# Reading a nanobody interface on a PRD domain protein

The target, a PRD domain-containing protein from Erysipelotrichales (possibly a single domain of it): FITLHIHSAISVNKVGQSMEVMRVIREFFKKLQADLNIRIDANSLSYIRLMNHIKFLLLRLNNNEELQMDITEFTKEKFPFAYEQARVLCEQLSHVLRKDLPDSELGYLALHMERILSSTSIS

The starting nanobody: QVQLVEYGGGSVQAGGYLRLSCVASGSTSGLNFMGWYRQAPGKERELVASILTSSVAYYADSVKGRFTISRDNAKNTVYLQMNSLKPEDTAVYYCAAGRVDNPDTAYWGQGTQVTVSS

The two are predicted to dock like this:
């Protein structure tokens, strides 16, 4: 019973943290859509890929793991708007998680942001 | 499950040129990012140039204007045209590839030697 209770408490903490992260992402994209007067489809492949990427980013952060390839300078130079949006999202995530995200995560988040932004139609 | 093989290394005089190629084989679906790194003796490995499947390319400042990266997505091949070579370009050149959707896995070639003599 003690082991089951401990596992349940850990699971509740992980669910709570995941829900806070999801709220931050939802509010981030709500503001972005309003600011740019665009629609971002949360069922799109690009959006689903971003959500999956953030899941593994959280796992890397929990394990103190960093990515082997750093593409941050690439994305900062070639996709400056997507990079700036990724930087803002990273700051909001860092605040909720109470952890600094490694700079290497920003480059990949910027590529995901670019895929979402470049696939949207302005209507 | 992805193998990268570099071709085209060798020795040239300063001011010369070389063309490197790198062929990816195996489970190559989704290799969004391909590029070239180099490592000179006693130095850390550094990014030289990289390219996305969309053909958007990035160059290190030390090679801008001299090197051109390109890719053939149908052949899973990336090329590096290296012009106006300098002795400082002497290094082992490594092909690298990765997936935006699985960034925990990066693929590296075994490297090809480039030697530029003055």
């Amino acid at each position: 019973f003690i082991t089951l209770h401990i596992h349940s408490a850990i699971s509740v903490n992980k669910v709570g943290q995941s829900m806070e992260v999801m709220r931050v992402i939802r509010e981030f994209f709500k503001k972005l859509q309003a600011d740019l007067n665009i629609r971002i489809d949360a069922n799109s492949l690009s959006y689903i890929r971003l959500m999956n990427h953030i899941k593994f980013l959280l796992l890397r952060l929990n394990n103190n793991e960093e990515l082997q390839m750093d593409i941050t300078e690439f994305t900062k130079e070639k996709f400056p708007f997507a990079y700036e949006q990724a930087r803002v999202l990273c700051e909001q995530l860092s605040h909720v998680l109470r952890k600094d995200l490694p700079d290497s995560e920003l480059g990949y988040l910027a590529l995901h942001m670019e895929r979402i932004l470049s696939s949207t139609s302005i209507s | 499950q992805v193998q990268l093989v570099e071709y085209g290394g060798g020795s040239v005089q300063a001011g010369g040129y070389l063309r490197l190629s790198c062929v990816a084989s195996g489970s190559t679906s989704g290799l969004n990012f391909m590029g070239w790194y180099r490592q000179a003796p006693g130095k850390e490995r550094e990014l030289v140039a990289s390219i996305l499947t969309s053909s958007v390319a990035y160059y290190a400042d030390s090679v801008k204007g001299r090197f051109t990266i390109s890719r053939d997505n149908a052949k899973n091949t990336v090329y590096l045209q290296m012009n106006s070579l300098k002795p400082e370009d002497t290094a082992v050149y490594y092909c690298a590839a990765g997936r935006v959707d699985n960034p925990d896995t990066a693929y590296w070639g075994q490297g090809t030697q480039v030697t530029v003599s003055s």

The target site combines a hydrophobic patch (Met69, Ile71, Phe74, Phe79), a charged edge (Glu73, Glu77, Lys78) and a basic region (Arg49, Arg60, Arg115). Numbering is sequential along each chain and follows no antibody scheme.

All structures and binding outcomes here come from computation, not experiment. Each variant is made from, and compared with, the incumbent: the best design so far.

## CDR3 and the target's arginines

What happens with S50V, R99I and D101Q together? Binder Ser50 contacts target Phe74. In CDR3, Arg99 grazes target Tyr108, and Asp101 forms salt bridges with target Arg49 and Arg115.

Prediction: The variant ranks far worse and cannot be placed reliably on the target. Losing the negative charge at 101 is a plausible cause, but any of the swaps could contribute.

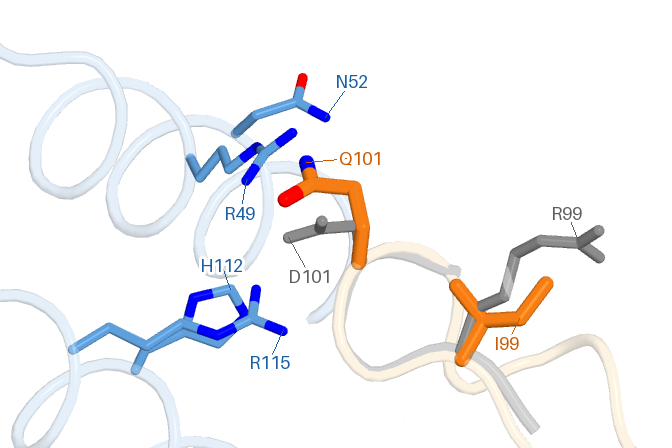
D101Q and R99I near target Arg49, His112 and Arg115, with old side chains gray, new ones orange and target residues blue. Dashes in these pictures mark polar contacts in a single prediction; a bond that most other predictions lack is treated as absent in the text.

How do V100Q and D101W fare? Binder Val100 rests against target Leu111 and His112, beside Asp101 and its arginine partners.

Prediction: This is a far poorer predicted binder, with no dependable binding geometry. A polar amide may suit the target leucine badly, while tryptophan adds bulk and cannot form salt bridges.

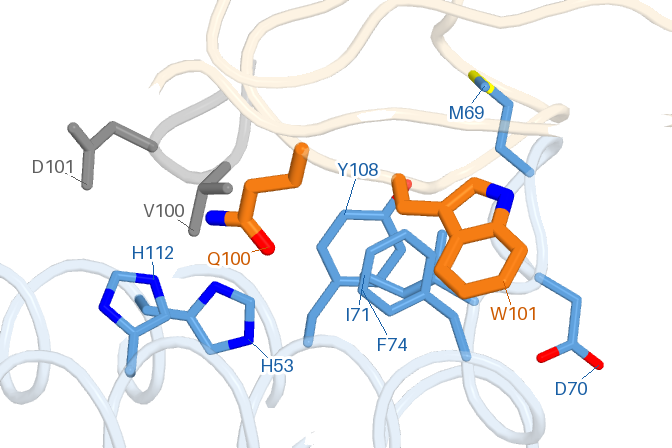
V100Q and D101W laid onto the incumbent's pose, with target residues including His53, Tyr108 and His112.

What does N32D do alone? Binder Asn32, in CDR1, has no consistent target contact.

Prediction: It ranks better and becomes the incumbent. Asp32 forms a salt bridge with target Arg115, while binder Asp101 gives up that partner and keeps Arg49. Giving each of these arginines its own acid probably helps.

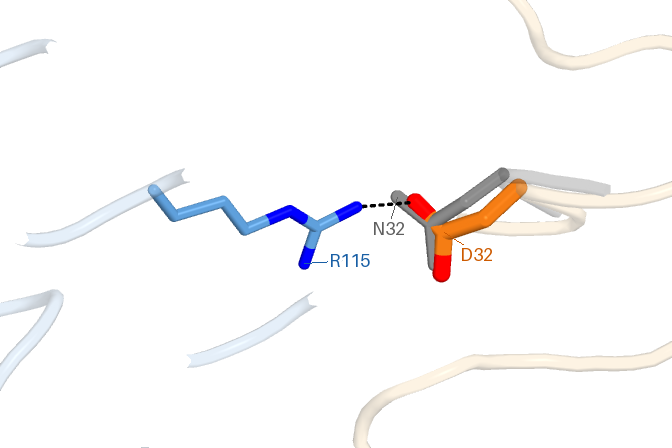
N32D beside target Arg115.

## CDR2 and CDR3 across the site

What follows from V56I, A57T and D101E? In CDR2, Val56 touches target Phe74, Lys78 and Phe79, and the backbone of Ala57 hydrogen-bonds to that lysine. Binder Asp101 pairs with target Arg49.

Prediction: The combination ranks worse. Ile56 and Thr57 keep the old contacts, and Glu101 reaches both Arg49 and Arg115, but binder Ser50 loses target Phe74 and binder Leu52 loses target Leu111. The larger side chains may shift CDR2 enough to loosen its packing.

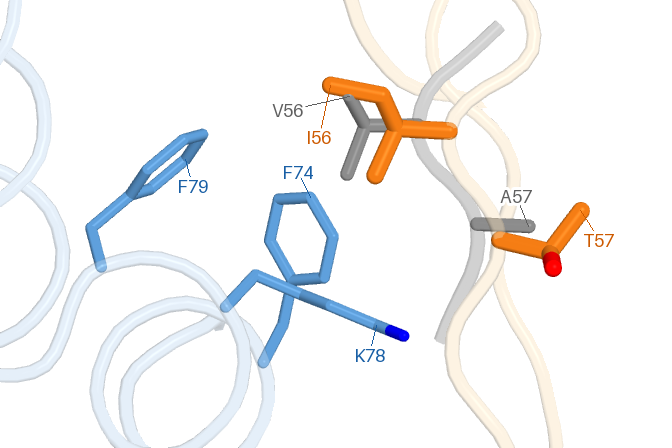
V56I and A57T with target Phe74, Lys78 and Phe79.

Where does D101Q with A106L land? Binder Asp101 bridges to target Arg49, and Ala106 sits against the target loop at Gln68 and Met69.

Prediction: It ranks far worse, and no trustworthy complex emerges. Glutamine removes a charge and leucine may crowd the loop; the two effects cannot be separated here.

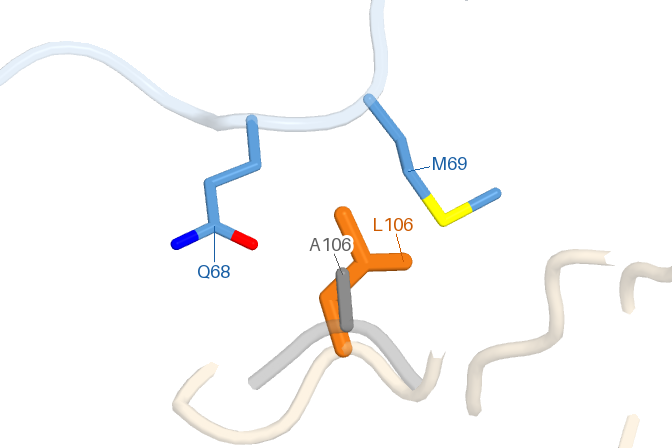
A106L laid onto the incumbent's pose beside target Gln68 and Met69.

What about V56L and Y58R? Binder Val56 meets target Phe74, Lys78 and Phe79, while binder Tyr58 lies along target Glu73, Phe74 and Glu77.

Prediction: The result is a far poorer predicted binder whose placement is uncertain. Arginine complements glutamates in charge, but the tyrosine ring or the compact valine may matter more for fitting around Phe74.

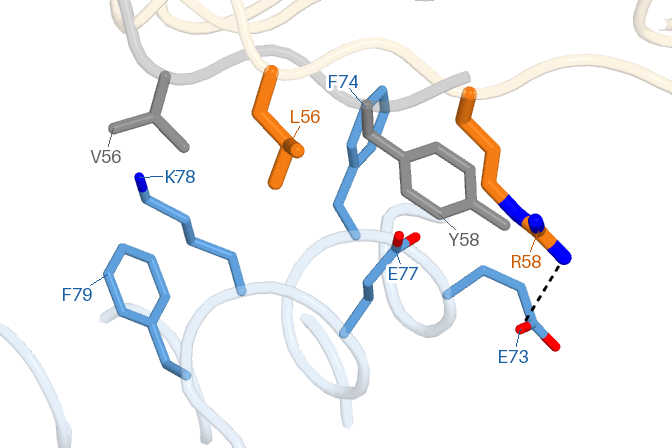
Y58R and V56L near target Glu73, Phe74, Glu77 and Phe79.

What does D101E do by itself? Binder Asp101 lies against target Arg49 and pairs with its charge.

Prediction: The variant ranks about the same, so the incumbent stays. Glu101 keeps both interactions, suggesting that either length of acid serves.

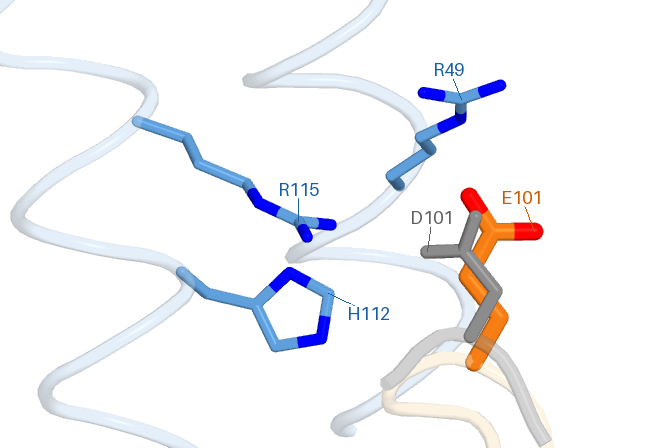
D101E with target Arg49, His112 and Arg115.

How do D101V and P103Y compare with the incumbent? Binder Asp101 pairs with target Arg49, and Pro103 nestles against target Leu67 and Tyr108.

Prediction: They rank far worse, leaving no convincing docked arrangement. Valine cannot keep the salt bridge, and exchanging rigid proline for a large aromatic may reshape CDR3.

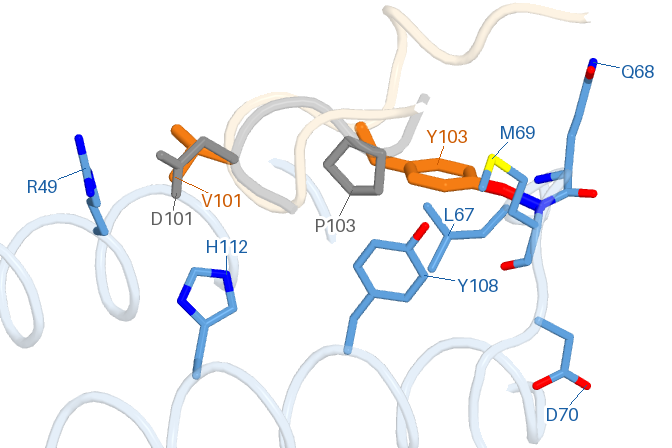
P103Y and D101V near target Arg49, Leu67 and Tyr108.

What comes of F33T, S50Y and Y58K? Binder Phe33 covers target Met69 and Ile71. Binder Ser50 and Tyr58 both meet target Phe74, with the tyrosine also touching target Glu73 and Glu77.

Prediction: This variant is a far poorer predicted binder, and its contacts cannot be assigned reliably. Removing two rings and inserting another in place of a small serine probably spoils the fit to the hydrophobic patch.

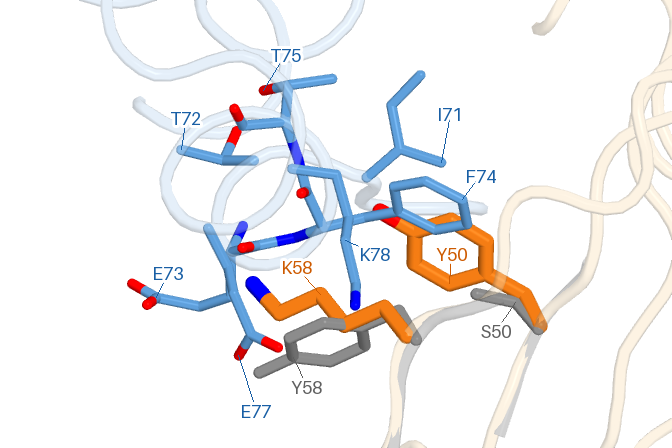
Y58K and S50Y laid onto the incumbent's pose near target Glu73, Phe74 and Glu77.

What is the effect of D101K alone? The binder's aspartate is the salt-bridge partner of target Arg49.

Prediction: The swap ranks far worse. Lys101 puts a positive charge close to Arg49, likely turning attraction into repulsion. As a single swap, it ties the loss directly to position 101.

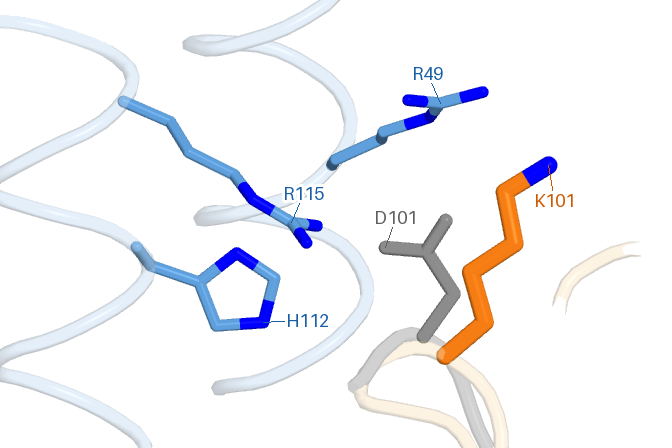
D101K with target Arg49, His112 and Arg115.

## The target's Met69 loop and the binder's periphery

What happens when A57T and D101E accompany G98V? Binder Ala57 hydrogen-bonds through its backbone to target Lys78, Asp101 pairs with target Arg49, and Gly98 only brushes target Met69.

Prediction: This is a better predicted binder, and all three swaps carry forward. Val98 now rests against Met69, Thr57 keeps the backbone bond, and Glu101 bridges target Arg49 and Arg115. Binder framework residue Tyr37 gains contact with Met69 and a hydrogen bond to the backbone of target Asp70.

In exchange, binder Ser50 and Val100 lose target Phe74 and Arg115, respectively, and binder Asp61 approaches the like-charged target Glu77. Since D101E alone changes little, fuller packing around Met69 is a plausible explanation, though G98V is not tested separately.

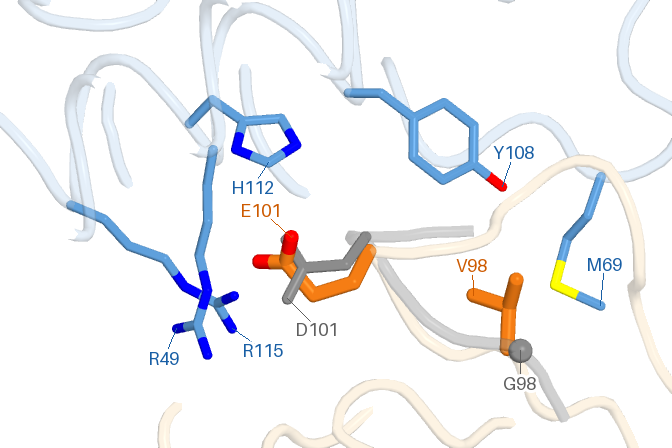
D101E and G98V with target Arg49, Met69 and Arg115.

How do S55V and A106S fare? Binder Ser55 has no persistent target partner, while Ala106 touches target Met69.

Prediction: The pair ranks better and gives the new incumbent. Val55 still lacks a steady partner, and Ser106 still touches Met69. Binder Leu52 loses target Phe79, and binder Val100 loses target His112. These contacts do not explain the gain.

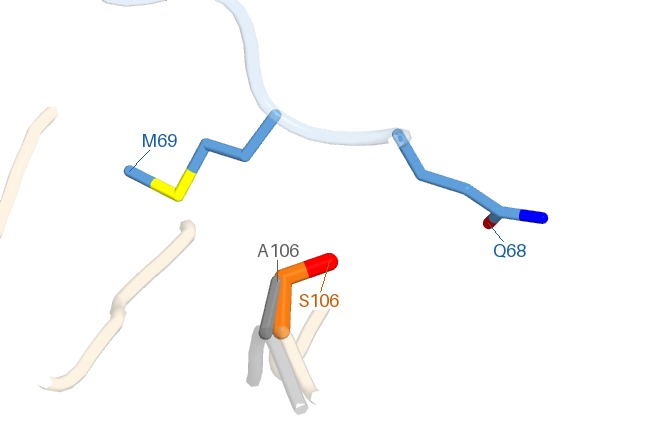
A106S beside target Gln68 and Met69.

What do L52N and S106D bring? Binder Leu52 contacts target Phe74 and Leu111, and Ser106 adjoins target Met69.

Prediction: The variant ranks far worse, without a credible bound orientation. Both swaps put more polar groups against hydrophobic partners, where shedding water is probably costly.

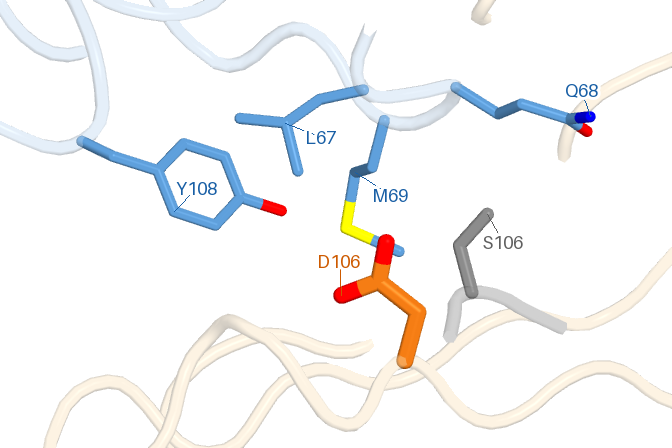
S106D near target Leu67, Gln68, Met69 and Tyr108.

## CDR1 and the hydrophobic patch

Where does S29F rank? Binder Ser29 makes no regular contact with the target.

Prediction: It comes out roughly level, and the incumbent is kept. Phe29 finds no lasting partner either, so this position probably lies outside the interface.

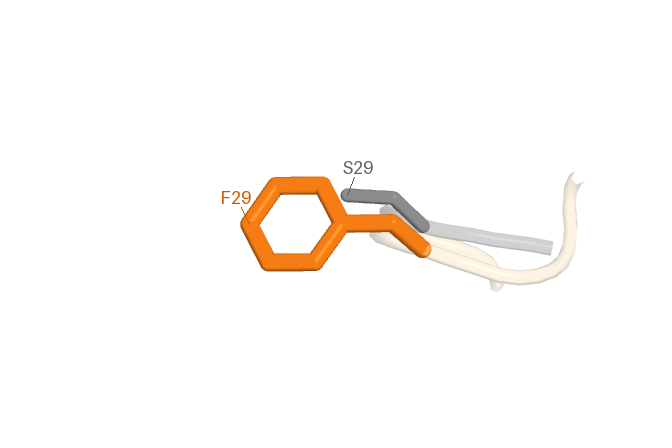
S29F, with no target residue near enough to draw.

What results from F33W, Y58L and E101Y? Binder Phe33 now touches target Met69, Ile71 and Phe74; Tyr58 lines target Glu73, Phe74 and Glu77; and Glu101 bridges target Arg49 and Arg115.

Prediction: Together they make a far poorer predicted binder. Trp33 loses Phe74, and Leu58 trades Glu73 for target Lys78. Tyr101 touches both arginines and target His112, with a hydrogen bond to Arg115 but no salt bridge.

Elsewhere, binder Tyr37 loses its bond to target Asp70, and binder Lys64 its salt bridge to target Glu77. These losses likely outweigh gains such as a hydrogen bond from binder Ser106 to target Gln68.

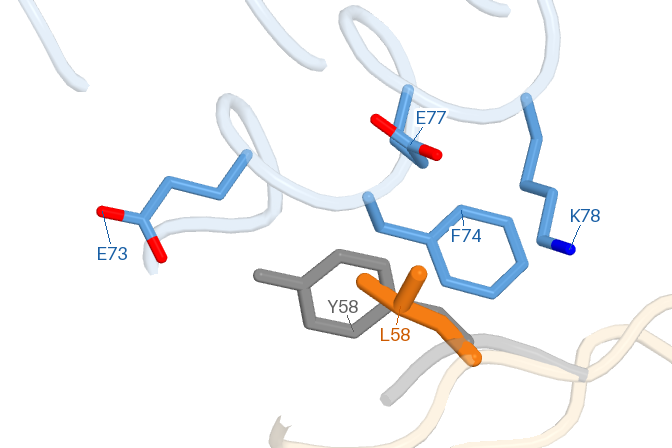
Y58L with target Glu73, Phe74, Glu77 and Lys78.

And F33M with A97W? Binder Phe33 spans target Met69, Ile71 and Phe74, while Ala97 has only marginal contact with that methionine.

Prediction: This variant ranks worse. Binder Met33 and Ser106 both lose Met69, and Trp97 still only skims it, although binder Leu52 regains target Phe79. Thinner coverage of Met69 may account for the drop.

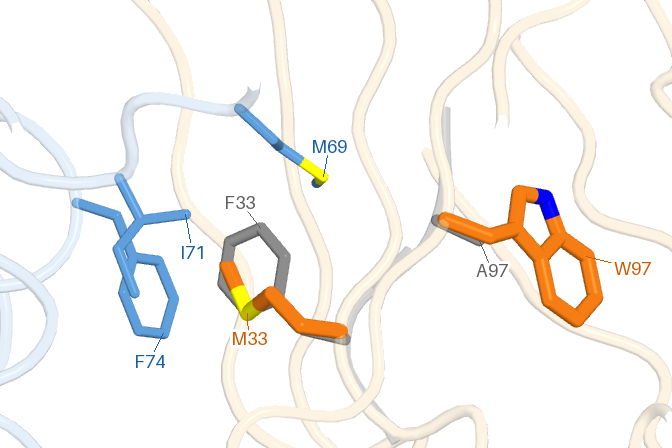
F33M and A97W near target Met69, Ile71 and Phe74.

## The whole interface

The best design overall: QVQLVEYGGGSVQAGGYLRLSCVASGSTSGLDFMGWYRQAPGKERELVASILTSVVTYYADSVKGRFTISRDNAKNTVYLQMNSLKPEDTAVYYCAAVRVENPDTSYWGQGTQVTVSS

It carries N32D, S55V, A57T, G98V, D101E and A106S. It ranks far better than the starting nanobody, and its interface is predicted with confidence.

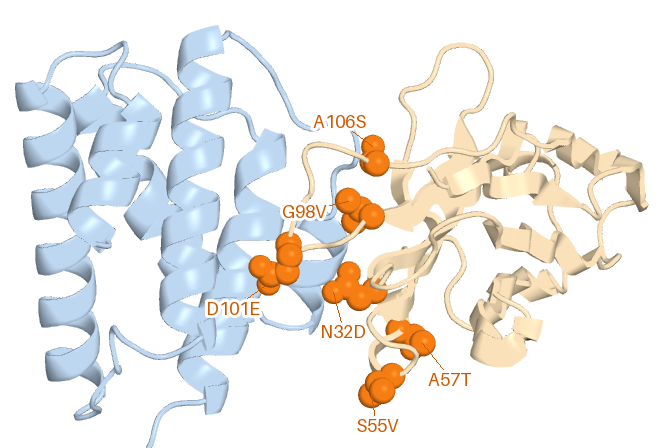
The final complex, with the target pale blue, the binder pale orange and side chains that differ from the start as orange spheres.

The predictions favor acids facing the target's arginines: binder Asp32 at Arg115, Asp or Glu at 101 for Arg49, and the never-varied Asp104 at Arg60. Positions 32 and 101 have the clearest support, from single swaps.

They also favor close hydrophobic packing. Binder Phe33, Tyr37 and Val98 surround target Met69, alongside a small, uncharged residue at 106. Binder Leu52, Val56 and Tyr58 cover target Phe74, while Val100 and Pro103 meet target Leu111 and Tyr108, respectively. This advice is less certain because it rests on modelled contacts and combined swaps.

The predictions argue against a non-acidic residue at 101, including a charge reversal. More tentatively, they disfavor replacing the rings at 33 and 58, enlarging Val56, or putting polar side chains at 52 and 100.